# Shaping a minibinder for a LytTR-type domain

The chemical problem at this site is how to cover exposed leucines and isoleucines while accommodating the arginines, lysines and open strand backbone beside them. The target was an HTH LytTR-type domain-containing protein from Lactobacillaceae, and the binder was a 74-residue miniprotein.

Target sequence: MKINFHIDPKLKADHADFWLRELTDHLATIITQLNQKNEVLWCYQDNEINPVACADIVVLQAVGNRIQVDTADKTYAYHARLAHVIDQLPAEFIEASRGTVINYQKIDHLELLGNGKIDVLMTNQQRVQMSRRKIKNLKEKLGI

Starting binder: MSITVEVEKLGENYYRITVIREADGEVENYSYEVEPSDEEDEDLMELLSSGRVGKSIPEDVGKAFKQAFEKLKQ

Predicted structure:
């Protein structure tokens, strides 16, 4: 592997890009050790990049190749795939259904629909579907 | 206040549980379709009966769902 690096004291944060023919288990371990759990996501709104605290995020939803990020009062776009981000989010974030991640501490309540479906109403009044197979994980997080 | 539970067999191992709650002149109707052998439905019934998630489903309704579900498992 050819490695180049640049040192610039003006950088706000370190970053790294990898071009790999294949992601081996060894490299995946090294890359995971370089990552820390994110407390902030750098999101776009109206073509501007904004720091969004993970503590303010209520819902993340996959939309195409981007993530829609909803807070109490605003919607942002995060330029990544949800599958790559979910392991980097704080432990409060769980998958509710395919392509939808929620902060379980920001659930207002559940609703049972007459057709066997389950909805989650979030504290920002957002309604998302809860997959039945994800109830076990929610139950465990709540200590039931 | 009163709670009525109705169970309708929809097919092999497939049932509709309806819980009807009457309180202060109001009638609330809660319905869910279950398979008694389904671990996902069992997990949901435990969650609802716990009183730990949300305020739109009263704990007594959640407990009624779990009781009906448990009888169907037998």
């Amino acid at each position: 592997m050819k490695i180049n690096f640049h040192i610039d004291p003006k950088l706000k944060a370190d970053h790294a890009d990898f071009w790999l023919r294949e992601l081996t288990d060894h490299l995946a371990t090294i890359i995971t050790q370089l990552n820390q759990k994110n407390e902030v996501l750098w999101c776009y709104q109206d073509n501007e990049i904004n720091p969004v605290a993970c503590a303010d995020i209520v819902v993340l939803q996959a939309v195409g190749n981007r993530i829609q990020v909803d807070t109490a009062d605003k919607t942002y776009a995060y330029h990544a795939r949800l599958a790559h981000v979910i392991d980097q989010l704080p432990a409060e974030f769980i998958e509710a259904s395919r392509g939808t991640v929620i902060n379980y501490q920001k659930i207002d309540h559940l609703e049972l629909l007459g057709n066997g479906k389950i909805d989650v109403l979030m504290t920002n009044q957002q309604r998302v579907q809860m997959s039945r197979r994800k109830i076990k994980n929610l139950k465990e997080k709540l200590g039931i | 206040m009163s709670i009525t539970v109705e169970v309708e067999k929809l097919g092999e191992n497939y049932y509709r549980i309806t819980v009807i709650r009457e309180a202060d002149g109001e009638v609330e109707n809660y319905s869910y379709e279950v398979e008694p052998s389904d671990e996902e439905d069992e997990d949901l019934m435990e969650l609802l009966s716990s009183g730990r998630v949300g305020k739109s489903i009263p704990e007594d309704v959640g407990k009624a769902f779990k009781q009906a579900f448990e009888k169907l498992k037998q």

Plausible as they may look, all the structures and binding effects here were computed, and none was measured.

At the start, the binder's first helix lay against the target's helical face from R132 to K139, and the following loop ran beside target strand residues H109 to L112. Each round mutated the best design so far and was compared with it.

## Round 1: E40Q/V53G/K55Q

The E40Q/V53G/K55Q variant showed greatly reduced predicted binding. Binder E40, on the first helix, had rested against target R132 and R133, while in the loop V53 covered target L110 and K55 grazed H109. The variant had no reliable bound model. Losing an acid beside arginines or a hydrophobic side chain beside leucine could each have hurt.

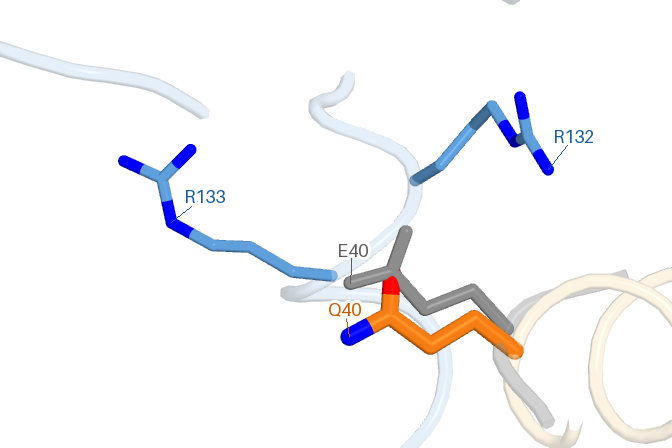
E40Q overlaid on the earlier pose near target R132 and R133, with the old side chain gray, the new one orange and target residues blue. The close-ups each come from a single predicted structure, whose polar contacts are dashed; the text follows the consensus of the predictions, so the two can differ.

## Round 2: G54P

Here's the takeaway for G54P: predicted binding deteriorated sharply. Binder loop residue G54 had only brushed target D108 and H109, and the mutant could not be placed with confidence. Proline restricts the backbone, which may not have suited the loop as it then stood, but those light contacts did not explain the loss.

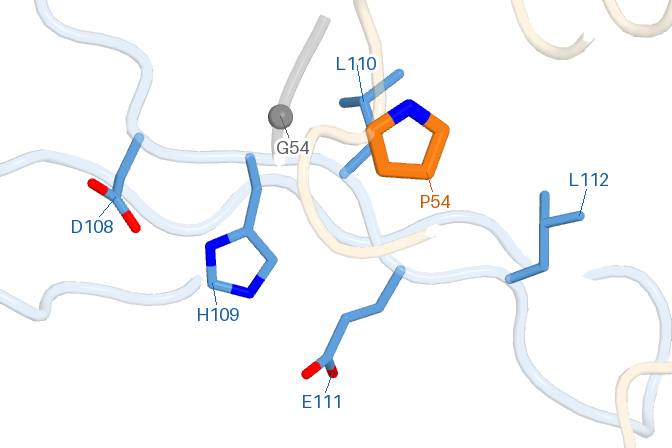
G54P overlaid on the earlier pose beside target D108 to L112.

## Round 3: K55R/S56N

K55R/S56N was likely neutral for predicted binding and was not kept. Binder R55 formed a salt bridge with target D108. However, N56 only skimmed target L110 and E111, whereas serine had contacted H109 and hydrogen-bonded to the L110 backbone. The gain and loss may have cancelled.

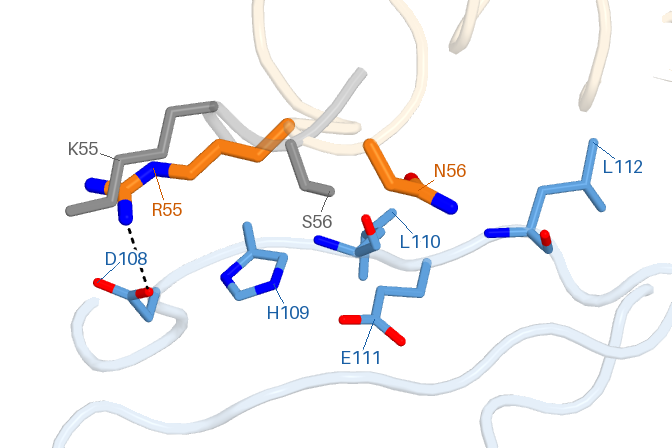
K55R and S56N beside target D108 to L112.

## Round 4: V53I

The V53I variant showed essentially unchanged predicted binding, so the starting design stayed. The longer loop side chain reached target L142 as well as L110, and binder E40 gained a salt bridge with target R132. Binder S56 lost its hydrogen bond to the L110 backbone, possibly offsetting both.

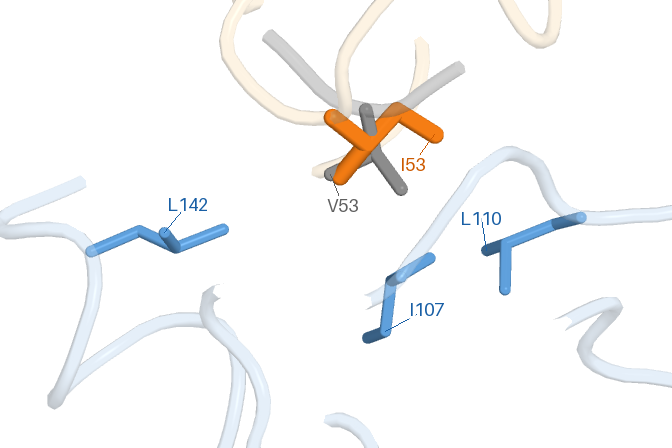
V53I among target I107, L110 and L142.

## Round 5: D38Q/E40P/L48A

For D38Q/E40P/L48A, the takeaway was that predicted binding deteriorated. Binder loop residue D38 had paired with target R132, E40 had touched R132 and R133, and helix residue L48 had covered target L112. No dependable complex emerged. Acidic charge and hydrophobic bulk went together, so I could not separate their effects.

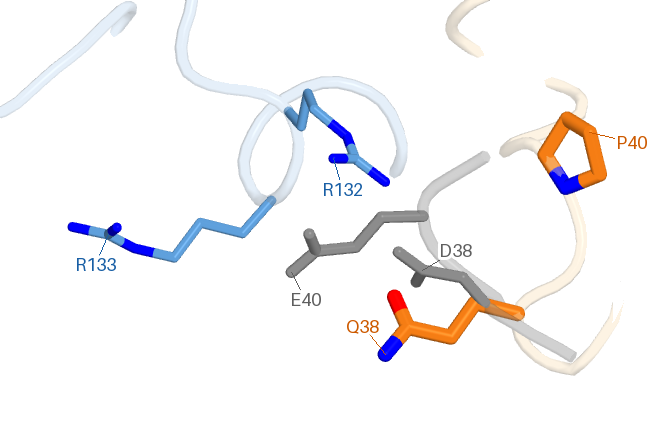
D38Q and E40P overlaid on the earlier pose near target R132 and R133.

## Round 6: L47I/K55V

L47I/K55V was predicted to benefit binding and became the best design so far. On the binder helix, L47 had contacted target I135, whereas I47 also reached L138, K139 and L142. In the loop, V55 settled against target L110, and G54 gained a backbone hydrogen bond to that residue, although binder I57 left target L112.

Valine favors extended backbones and may have helped the loop pair with the target strand. Broader hydrophobic coverage from I47 was equally plausible, and neither mutation was tested alone.

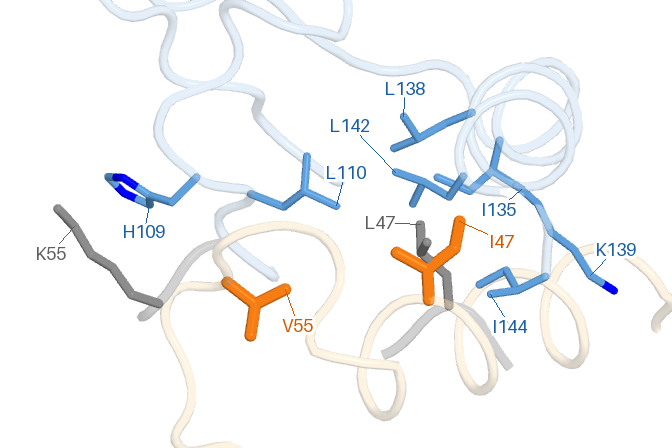
L47I and K55V with target H109, L110, I135, L138, K139, L142 and I144.

## Round 7: D43E/S50Q

The D43E/S50Q variant showed much weaker predicted binding. On the binder helix, D43 had formed a salt bridge with target K139, and S50 had sat against I144. Both replacements were longer and might have fitted poorly, though the bound model was too uncertain to show this.

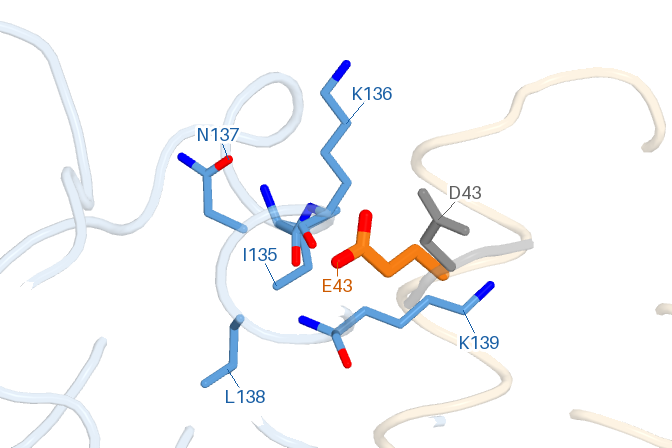
D43E overlaid on the earlier pose beside target I135 to K139.

## Round 8: L44E/V55R

The takeaway for L44E/V55R was a steep fall in predicted binding. Binder helix residue L44 had nestled against target I118 and I135, and V55 against L110. No credible pose was found. Since arginine at 55 had been tolerated in round 3, I suspected the cost of burying glutamate between isoleucines.

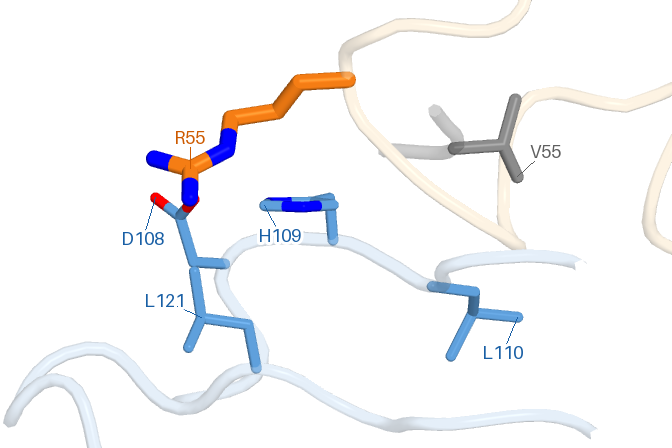
V55R overlaid on the earlier pose near target D108, H109, L110 and L121.

## Round 9: Y32I/R52K/V53I

Y32I/R52K/V53I was likely beneficial, according to the prediction, and all three mutations were carried forward. On the binder's third strand, I32 contacted target L112 and R132 but gave up tyrosine's hydrogen bonds to G116 and R132. In the loop, K52 stayed against target I144 without arginine's bond to the L142 backbone. I53 added target I107 and L138 to valine's L110 and L142, and binder I57 returned to L112.

Better hydrophobic fit may have outweighed the lost hydrogen bonds. V53I alone had been neutral, so any benefit from it apparently depended on its neighbors.

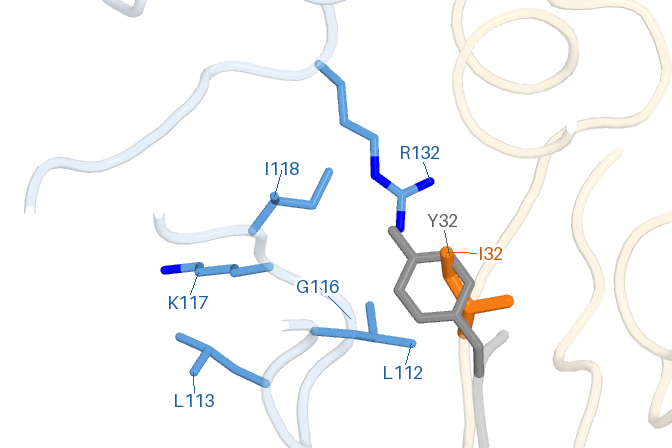
Y32I near target L112, L113, G116, K117, I118 and R132.

## Round 10: E33K/K52R

The E33K/K52R variant showed a large drop in predicted binding and no trustworthy pose. Binder strand residue E33 had hydrogen-bonded through its backbone to target R132, and K52 had touched I144. Arginine at 52 had been workable earlier, which made a new positive charge near R132 the likelier problem.

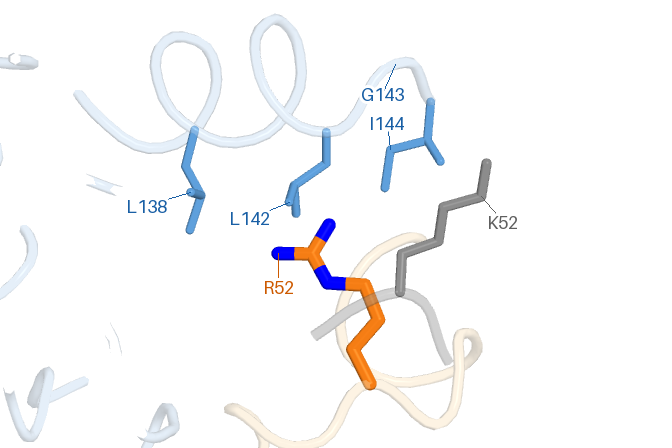
K52R overlaid on the earlier pose near target L138, L142, G143 and I144.

## Round 11: E40D

Here's the takeaway for E40D: predicted binding improved, and the mutation was kept. Glutamate on the binder helix had touched target R132 and R133, while aspartate touched only R132. The shorter acid may have held its charge near the arginine with less flexibility, but no new contact accounted for the gain.

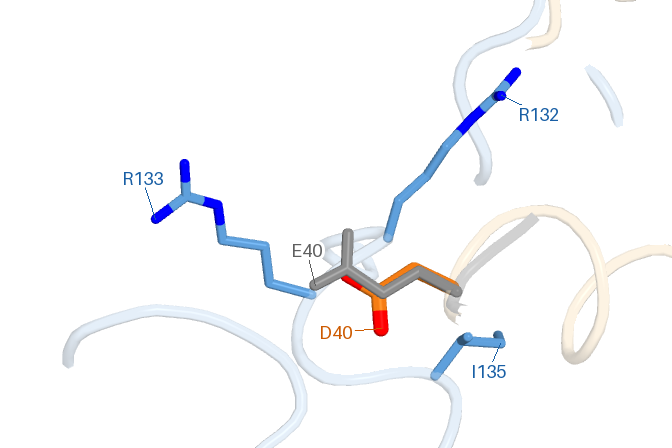
E40D beside target R132, R133 and I135.

## Round 12: K52I/G54N

K52I/G54N was expected to be neutral for binding and was dropped. Binder I52 added target L142 to its I144 contact, and N54 leaned on target H109 while preserving the backbone bond to L110. Meanwhile, binder L44 lost target I135, so extra loop contact may have been traded for helix contact.

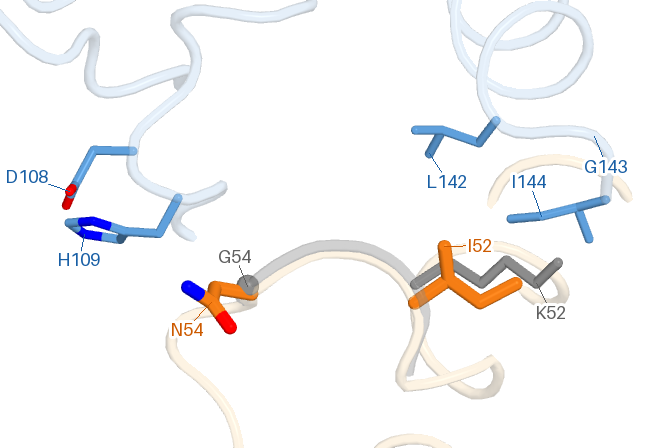
K52I and G54N with target D108, H109, L142, G143 and I144.

## Round 13: I32F/D43P

The I32F/D43P variant showed reduced predicted binding. Binder F32 spread beyond target L112 to G116, I118 and R132. P43 touched target I135, K136 and K139 but could not keep the K139 salt bridge. Binder L48 gained L112, yet I47 lost I135 and I53 lost L110. The new contacts apparently did not repay these losses, and proline may also have strained the helix.

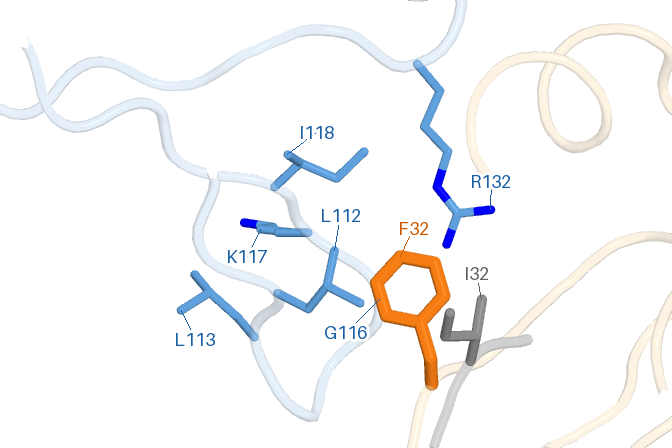
I32F near target L112, L113, G116, K117, I118 and R132.

## Round 14: S56V/I57E

With S56V/I57E, the takeaway was that predicted binding fell heavily. Binder S56 had touched target E111 and hydrogen-bonded to the backbones of L110 and L112, while I57 covered L112. The variant's placement was unreliable. Removing the hydroxyl and putting an acid against leucine could both have disrupted this stretch of loop.

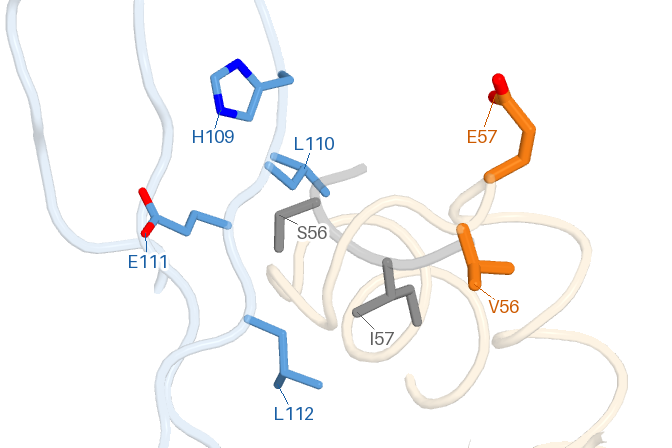
S56V and I57E overlaid on the earlier pose beside target H109 to L112.

## Round 15: E33D/L44N

E33D/L44N was likely very detrimental to predicted binding, leaving no convincing complex. Binder E33 had engaged target R132 through its backbone, and L44 had lain against I118, R132 and I135. E33D preserved the charge, so the polar replacement for leucine seemed more suspect, echoing round 8.

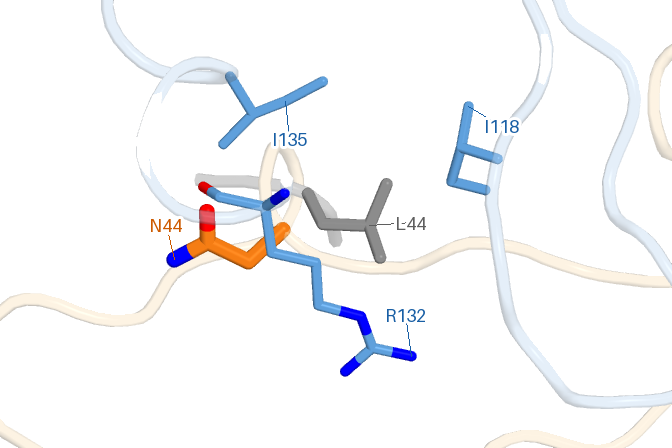
L44N overlaid on the earlier pose among target I118, R132 and I135.

## Round 16: D43S/I47E

The D43S/I47E variant showed far poorer predicted binding, with its pose unresolved. Serine removed the acid that binder position 43 had offered target K139. Glutamate put a charge where I47 had met I135, L138 and K139, a largely hydrophobic spot. Either could have been costly.

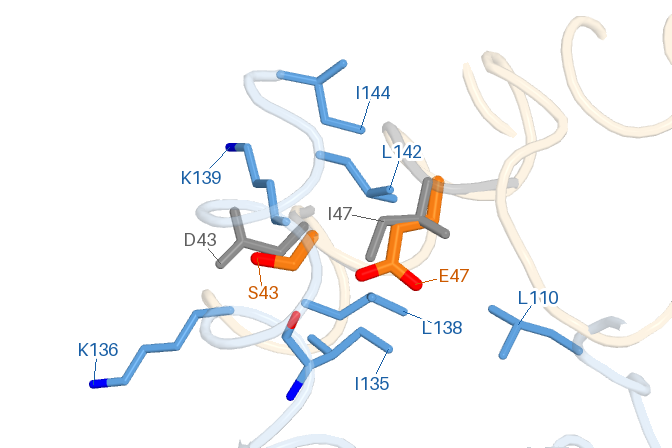
D43S and I47E overlaid on the earlier pose near target L110, I135, K136, L138, K139, L142 and I144.

## Round 17: E35N/G54P

Here's the takeaway for E35N/G54P: predicted binding improved, and both were kept. Binder loop position 35 had no lasting target contact before or after. P54 rested against target H109 and retained the backbone hydrogen bond to L110.

G54P had fared badly in round 2, before that bond appeared. Proline may have suited the loop only after its neighbors changed, though an indirect contribution from E35N could not be excluded.

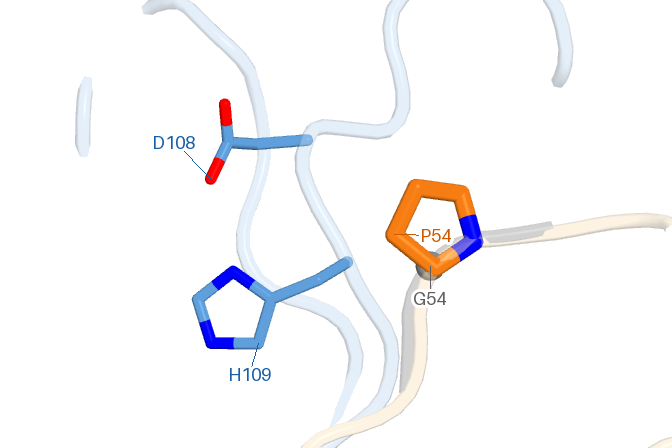
G54P beside target D108 and H109.

## What this target wants from a binder

The best design overall came from round 17 and carried Y32I/E35N/E40D/L47I/R52K/V53I/G54P/K55V. It had a confidently modelled interface and far better predicted binding than the start.

Final binder: MSITVEVEKLGENYYRITVIREADGEVENYSIEVNPSDEDDEDLMEILSSGKIPVSIPEDVGKAFKQAFEKLKQ

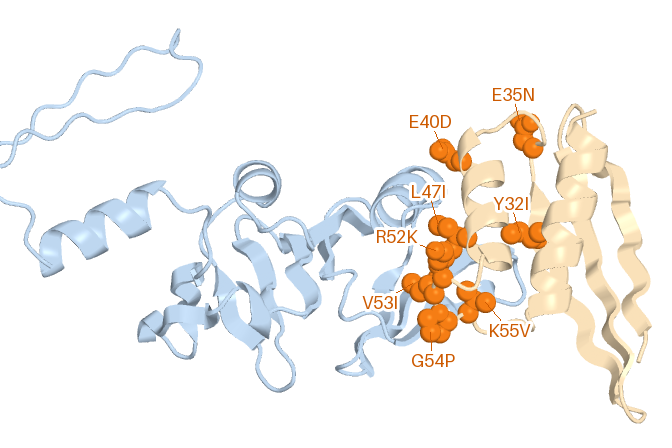
The final complex, with the target pale blue, the binder pale orange and side chains that differ from the start as orange spheres.

The predictions favor a hydrophobic center. Binder L44, I47 and I53 covered target I107, L110, I118, I135, L138 and L142, while binder I32, I57 and F65 gathered around target L112. At the rim, they favor short acids, with binder D40 and D41 at target R132 and D43 at K139. Along the target strand, they favor a loop that pairs with the backbone, here through P54 and S56, with V55 against target L110.

They disfavor polar or charged residues at binder 44, 47 and 57, a positive charge at 33, and replacing D43, although all of that evidence came from combined mutations. Added contacts alone did not ensure better predicted binding, and proline at 54 was favored only in the remodelled design.